The starting design is a nanobody modeled against prefoldin subunit beta, with all three of its CDR loops resting on the target's helices. Every structure described here is a computed model, and every effect on binding is predicted from those models rather than measured.

Target sequence: MDSETNKQIEEMQVLEHHLQTLLNQKQVVQIELNEIENALSELKNSDDEVYKFLSGIMIRSDKKTLNKELGERKKIAEMKIYSIEKQEKLIEGKSAELKKEINESVSKNKK

Starting nanobody, numbered sequentially along the chain: DVQLQASGGGSVQAGGSLRLSCVASQNISSFLEIGWYRQVPGSQRERVALILLGFTRYAGSVEGRFTISRDNAKNSIYLQMNNLKPEDSAVYYCRAESVDSYWGQGTQVTVSS

Structure prediction before any mutation:
Amino acid sequence: MDSETNKQIEEMQVLEHHLQTLLNQKQVVQIELNEIENALSELKNSDDEVYKFLSGIMIRSDKKTLNKELGERKKIAEMKIYSIEKQEKLIEGKSAELKKEINESVSKNKK
Amino acid sequence: DVQLQASGGGSVQAGGSLRLSCVASQNISSFLEIGWYRQVPGSQRERVALILLGFTRYAGSVEGRFTISRDNAKNSIYLQMNNLKPEDSAVYYCRAESVDSYWGQGTQVTVSS
């Protein structure tokens, strides 16, 4: 195996590691998104006055304000997931290109 | 939205050198791929040099003569072009990619014999 093919294999390993990092990050954001969605669902069934914990103190809040805050956090989480998924597709595409180049190098070396 | 501003082109005699610069409007460390392409009228843009996750690649026609580099502190991407040949004459474009792909406006390089 020549030096260029070994470099390509190392590059493939870095691409795969980066992809795993993105998958882990997406899982964390997905858990956050699920928690936000559960909170929004619970607010639908609550009274107009609700309570939230702030630094260990229960503070009266209103349903409208909490819905707005959770809605904004939901939007941020969804944008993060969108960004991660676009990066996943980019890395998957680069990995596929590199795999083809490695296969072509192996084919060229056969007689 | 990301803006890339390319500069450093010009006219030079064969065997000469030029250094292209590309300044980004945001932190270039956030991009997965950065690079330089070139285009001659009537042809498709061709990849000249790139950096992907720390790995550099060069077109065979420029390897050994061109060097791509980056300066994260200045948000800048460079292409050092040595031993220039008439066939290197083209418009050179910088590119950065992460979620979307962004292109500079281009800078003309003309190499006379």

The binder's Leu32, Leu52, Leu53 and Phe55 cover a largely nonpolar patch that includes target Val14, Leu15, His18, Leu90 and Ile91. Charges lie around it. Binder Arg57 forms salt bridges with target Glu11 and Glu101, while target Lys94 pairs with binder Glu33 and Glu97 but also sits near the like charges of binder Arg47 and Arg95. Each variant is built from and compared with the reference, the best design so far, which at first is this one.

What does Leu53Ser + Phe55Tyr do, given that binder Leu53 rests on target His18, and Phe55 on target Glu11 and Val14?

Prediction: The effect is negative, and the variant cannot be placed reliably on the target. Serine may be too small and polar to replace leucine's packing, though the two mutations are not tested apart.

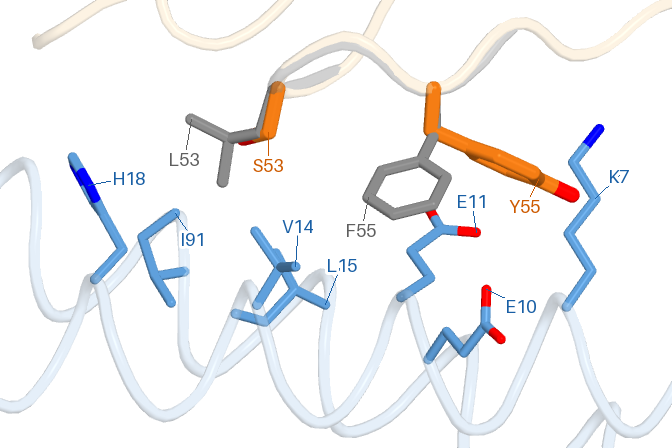
Phe55Tyr and Leu53Ser laid onto the reference pose, with old side chains gray, new ones orange, and target residues such as Glu11, Val14 and His18 blue. Here and below, any dashes link polar atoms that lie close in one sampled model; the text follows the consensus of the predictions, so the two can differ.

What about Phe55Tyr + Arg57Leu, which alters the same ring and replaces the arginine paired with target Glu11 and Glu101?

Prediction: Binding is expected to weaken, and no dependable pose emerges. Leucine cannot form salt bridges, so leaving those glutamates without their partner is a likely cost.

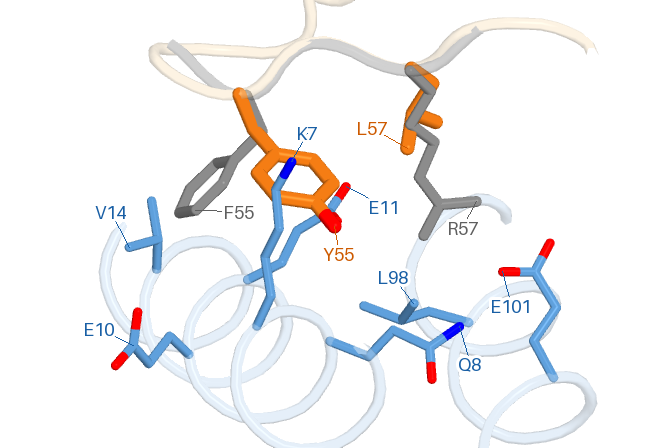
Phe55Tyr and Arg57Leu superimposed on the reference pose, near target Glu11, Val14 and Glu101.

Binder Glu97 touches target Leu90 and pairs with Lys94, and binder Val99 lies against target Ser83 and Lys86. How does Glu97Gly + Val99Asp fare?

Prediction: The calculation disfavors it and leaves its placement uncertain. Glycine gives up the side chain and may loosen CDR3, which an aspartate near target Lys86 apparently does not offset.

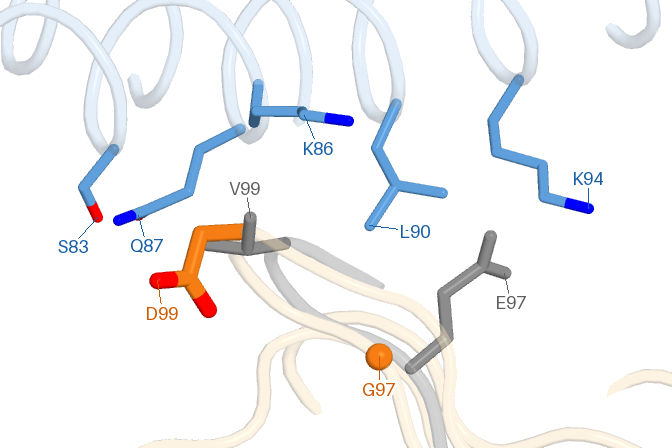
Val99Asp and Glu97Gly with target Ser83, Lys86, Leu90 and Lys94.

What follows from Phe55Tyr + Val99Ala, changing the ring on target Glu11 and Val14 and the valine on target Ser83 and Lys86?

Prediction: The pair is predicted to improve binding, and this variant becomes the reference. Both new residues keep the old contacts, and binder Ala99 adds a backbone hydrogen bond to target Lys86. The smaller side chain may let the loop settle closer, but tyrosine could also contribute.

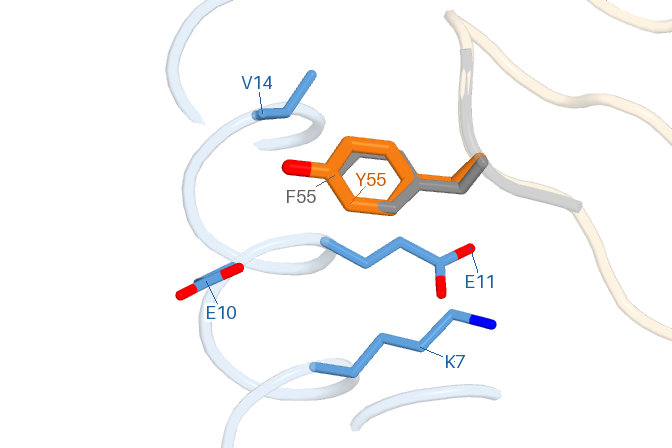
Phe55Tyr with target Lys7, Glu10, Glu11 and Val14.

Binder Leu53 now meets target Val14 and His18, Ser98 only grazes target Gln87 and Leu90, and Asp100 forms a salt bridge with target Lys86. What is the effect of Leu53Asn + Ser98Leu + Asp100Gln?

Prediction: The computed effect is strongly negative, with no trustworthy pose. Giving up a nonpolar contact and a charge pair together probably hurts, and leucine may crowd binder position 98.

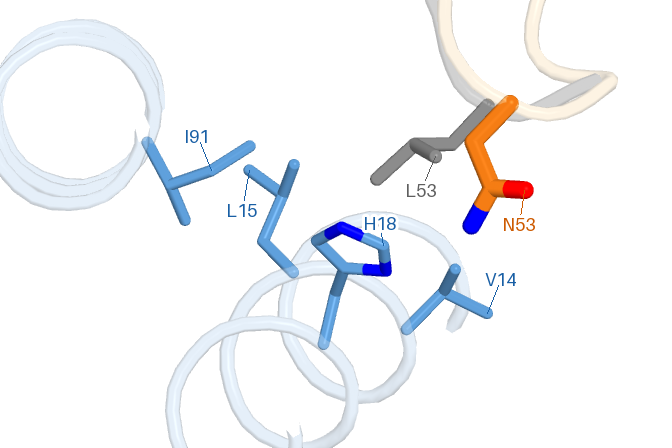
Leu53Asn laid onto the reference pose, beside target Val14, Leu15 and His18.

Binder Leu32 nestles among target His18, Gln87, Leu90 and Ile91, while Tyr55 covers target Glu11 and Val14. What happens with Leu32Tyr + Tyr55Pro?

Prediction: The modeled complex is greatly destabilized, and its geometry is unresolved. Tyrosine may be too bulky for leucine's niche, while proline removes an aromatic surface and could distort CDR2.

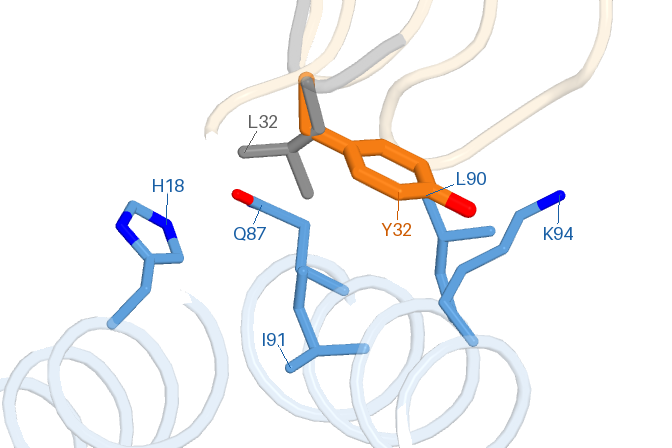
Leu32Tyr overlaid on the reference pose, among target His18, Gln87, Leu90 and Ile91.

And Leu32Tyr + Tyr55Lys + Ala99Arg, which changes those two sites plus the alanine that touches target Ser83 and hydrogen-bonds to Lys86?

Prediction: This too is predicted to impair binding severely. With no reliable pose, the reasons are guesses: crowding at binder position 32 again, or repulsion between the new arginine and target Lys86.

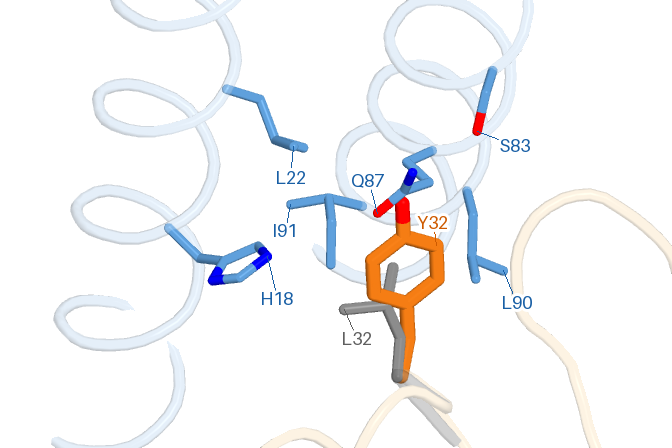
Leu32Tyr placed on the reference pose, with target His18, Leu22, Gln87 and Ile91.

Binder Leu52 lies against target Leu15 and Lys94, and Asp100 pairs with target Lys86. How does Leu52Met + Asp100Asn compare?

Prediction: It is heavily disfavored, and the calculation finds no convincing placement. Both mutations roughly preserve size, but asparagine lacks the charge for a salt bridge, and flexible methionine may pack less firmly.

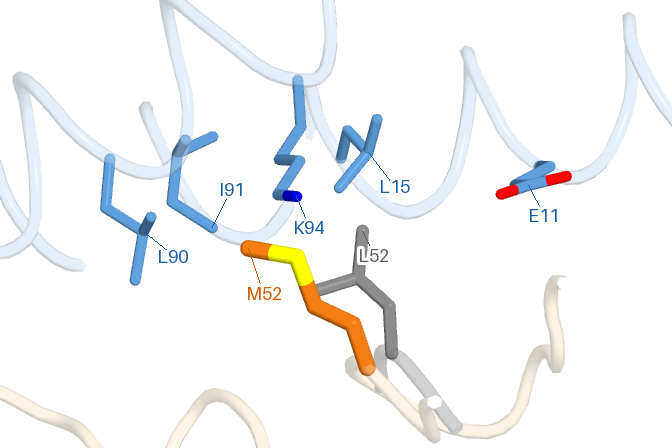
Leu52Met with target Leu15, Leu90, Ile91 and Lys94.

What does Tyr55Arg + Thr56Ile + Glu97Leu do, where binder Tyr55 touches target Glu11 and Val14, Thr56 has no lasting contact, and binder Glu97 touches target Leu90?

Prediction: Binding is predicted to weaken, and the nanobody shifts. Its Arg55 keeps only target Val14, Ile56 remains unengaged, and Leu97 meets target Leu90 and Lys94. Binder Leu32 trades target His18 and Gln87 for Lys94, binder Arg57 loses target Glu101, and binder Glu33 nears the like charge of target Glu97. These costs seem to outweigh a new salt bridge from binder Arg47 to target Glu11.

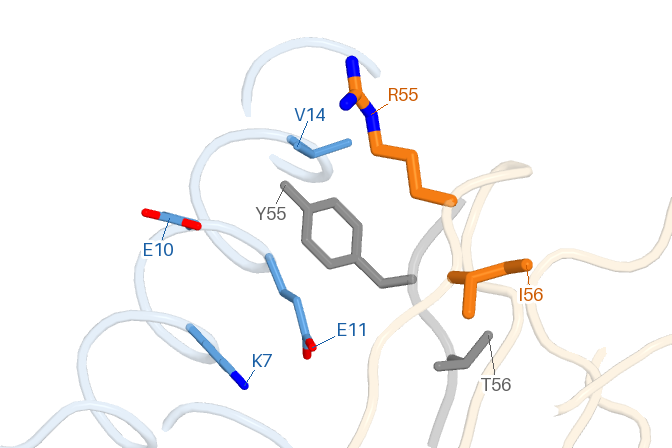
Tyr55Arg and Thr56Ile with target Lys7, Glu10, Glu11 and Val14.

What if Leu53Ser + Tyr55Asp + Arg57Tyr replaces the CDR2 residues that together contact target Glu11, Val14, His18 and Glu101?

Prediction: The effect is negative, and the nanobody docks differently. Its Ser53 makes backbone hydrogen bonds to target Ser83 and Gln87, and Asp55 touches target Ser83 and pairs with Lys86. Its Tyr57 hydrogen-bonds to target Glu72 and rests on Lys75, Ile76 and Met79. These contacts apparently do not make up for the original arrangement.

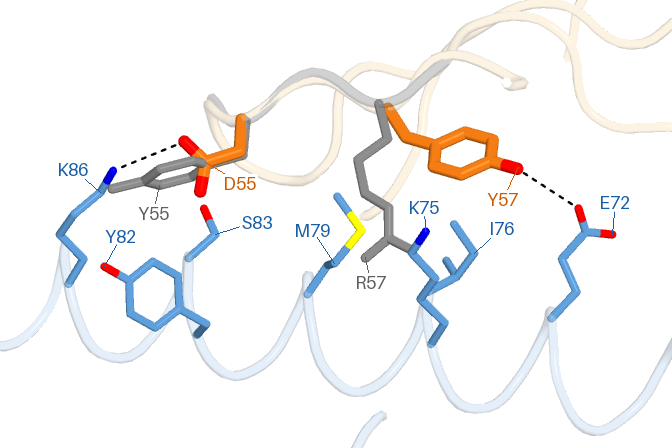
Arg57Tyr and Tyr55Asp, with the old binder laid onto the new pose, near target Glu72, Met79, Ser83 and Lys86.

How does Leu32Met + Arg57Ile fare, changing the leucine amid target His18, Gln87, Leu90 and Ile91 and the arginine bridging target Glu11 and Glu101?

Prediction: Much weaker binding is expected, with no settled pose. Isoleucine cannot pair with the glutamates, and methionine may fit the niche less well than branched leucine.

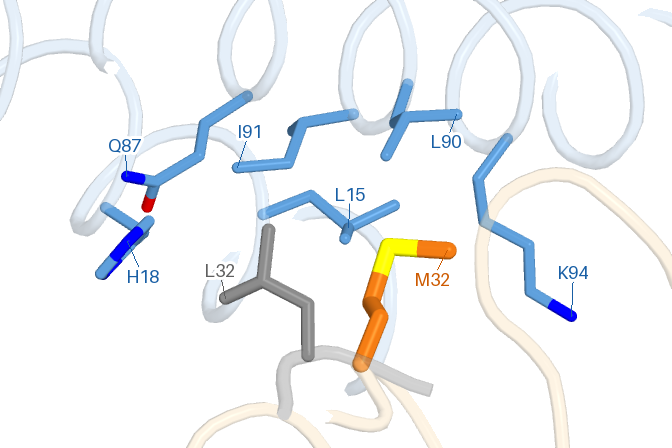
Leu32Met with target His18, Gln87, Leu90 and Ile91.

Binder Ile34 and Leu50 make no consistent contact, while Leu52 touches target Leu15 and Lys94. What comes of Ile34Leu + Leu50Tyr + Leu52Phe?

Prediction: The mutations are predicted to strengthen binding greatly, and all three join the reference. Binder Phe52 keeps the old contacts and also reaches target Leu90 and Ile91, Tyr50 lies against target Lys94, and Leu34 stays out of steady contact. Binder Leu53 and Tyr55 gain target Leu15, though Tyr55 leaves Val14. The rings plausibly fill space along the helices and cover lysine's nonpolar stem, but no single mutation can take the credit.

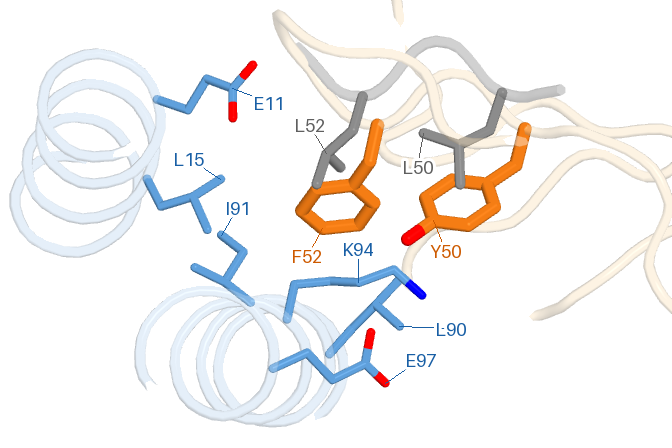
Leu52Phe and Leu50Tyr with target Leu15, Leu90, Ile91 and Lys94.

With binder Tyr50 on target Lys94, and Arg57 still paired with target Glu11 and Glu101, what does Tyr50Arg + Arg57Glu do?

Prediction: The calculation strongly disfavors it. Binder Arg50 pairs with target Glu97 but sits near Lys94, and binder Glu57 pairs with target Lys94 but sits near target Glu11 and Glu97. Target Lys94 also loses its bridge to binder Glu33, although it is no longer close to binder Arg47. Each new salt bridge thus comes with repulsion, which probably adds to the cost of the lost pairs.

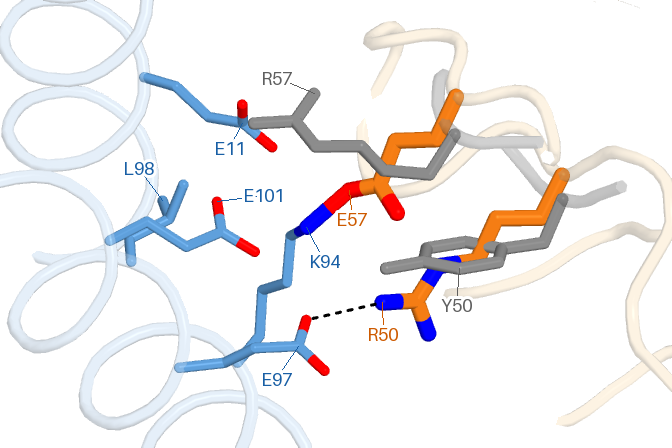
Arg57Glu and Tyr50Arg with target Glu11, Lys94, Glu97 and Glu101.

What about Leu32Asp + Tyr50Ser + Arg57Tyr, replacing the leucine by target His18 and Ile91, the ring on target Lys94 and the arginine between the target glutamates?

Prediction: Computed binding is sharply impaired, and the pose is indeterminate. Burying aspartate in a largely nonpolar niche would be costly, and the other mutations probably sacrifice packing and charge pairing.

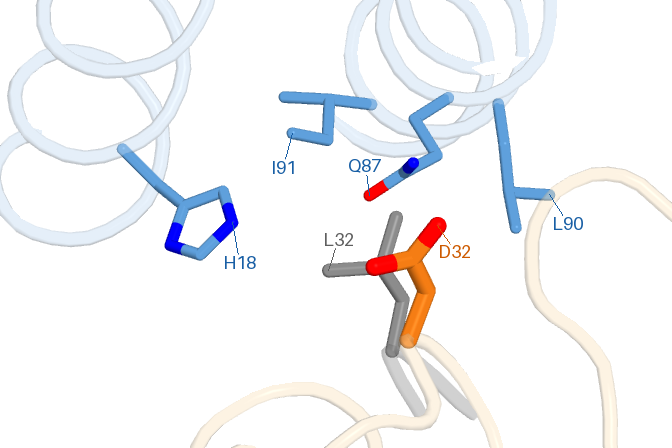
Leu32Asp superimposed on the reference pose, among target His18, Gln87, Leu90 and Ile91.

Binder Leu53 rests on target Leu15 and His18, and Arg57 bridges target Glu11 and Glu101. How does Leu53Ile + Arg57Trp compare?

Prediction: It is predicted to destabilize the complex substantially. Binder Ile53 keeps leucine's contacts and adds target Ile91, and binder Ala99 gains packing against target Lys86. However, Trp57 finds no steady partner, and binder Tyr55 loses target Leu15. The missing salt bridges are the likeliest cause.

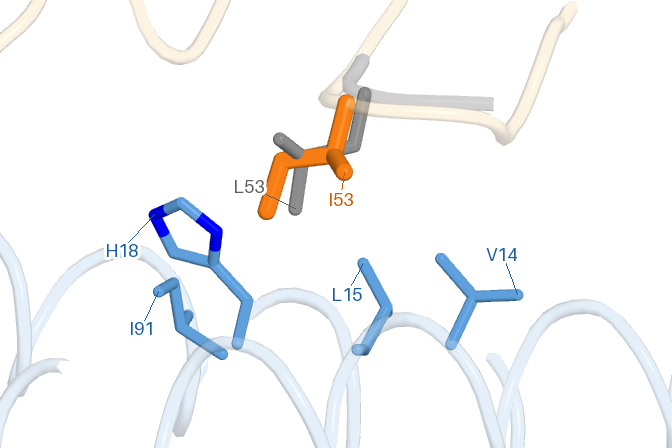
Leu53Ile with target Val14, Leu15, His18 and Ile91.

Binder Phe52 spans target Leu15, Leu90, Ile91 and Lys94, Arg57 holds the same glutamates, and Ser98 touches target Gln87. What results from Phe52Met + Arg57Asn + Ser98Tyr?

Prediction: The effect is large and negative, with no pose reliable enough to interpret. Removing both the central ring and the positive charge is a plausible explanation, and tyrosine may not fit where serine sits.

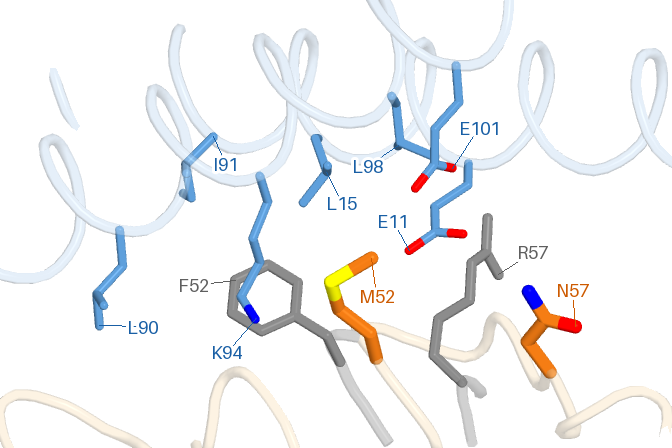
Phe52Met and Arg57Asn with target Glu11, Leu15, Lys94 and Glu101.

What does Phe52Tyr + Ser98Leu do at that same ring and at the serine beside target Gln87?

Prediction: Binding is expected to be far weaker, and the placement is again uncertain. The added hydroxyl may be poorly tolerated among nonpolar residues, or leucine may crowd binder position 98. This variant cannot separate the two.

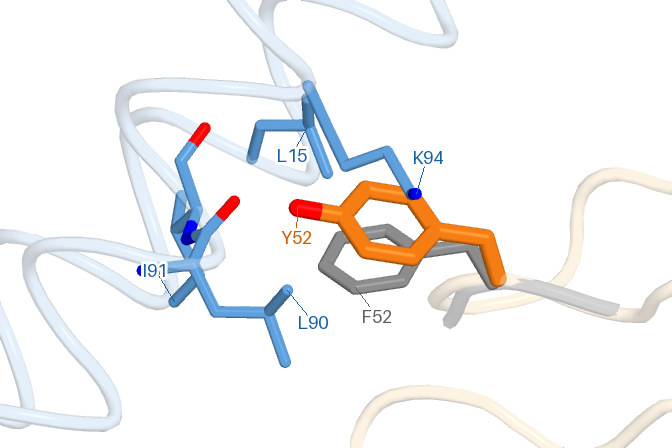
Phe52Tyr laid onto the reference pose, with target Leu15, Leu90, Ile91 and Lys94.

Which design comes out best overall?

It carries Ile34Leu + Leu50Tyr + Leu52Phe + Phe55Tyr + Val99Ala and is predicted to bind far better than the starting design, with moderate confidence in its modeled interface.

Final sequence: DVQLQASGGGSVQAGGSLRLSCVASQNISSFLELGWYRQVPGSQRERVAYIFLGYTRYAGSVEGRFTISRDNAKNSIYLQMNNLKPEDSAVYYCRAESADSYWGQGTQVTVSS

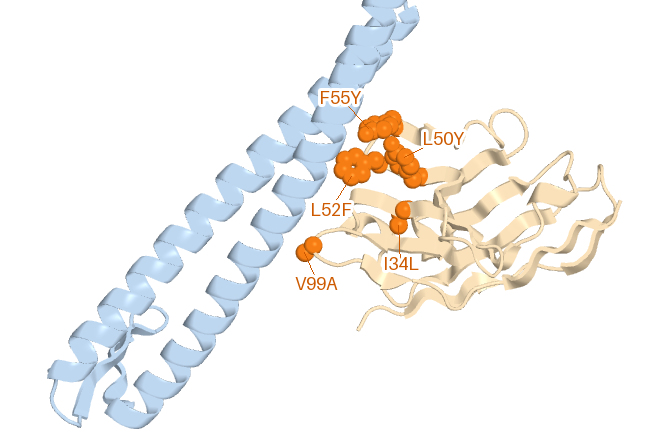
The whole final complex, with the target pale blue, the binder pale orange, and side chains that differ from the start as orange spheres.

What does this target want from a binder?

The predictions favor a close-fitting nonpolar center. Binder Leu32, Phe52 and Leu53 together cover target Leu15, His18, Leu90 and Ile91. Aromatic rings flank them, with binder Tyr50 on target Lys94 and Tyr55 on target Glu11 and Leu15. In CDR3, small residues appear to suit: Ser98 against target Gln87, and Ala99 with its backbone hydrogen bond to target Lys86.

Around that center, they favor complementary charges: binder Arg57 for target Glu11 and Glu101, binder Glu33 for target Lys94, and binder Asp100 for target Lys86. Every variant that replaces Arg57 or Asp100 is disfavored.

The calculations argue against replacing binder Leu32, putting small polar residues at 53, methionine or tyrosine at 52, proline or a charge at 55, or bulk at 98, and against adding a charge beside a like one. Because the mutations always come in combination, each of these preferences is an inference from the pattern across variants.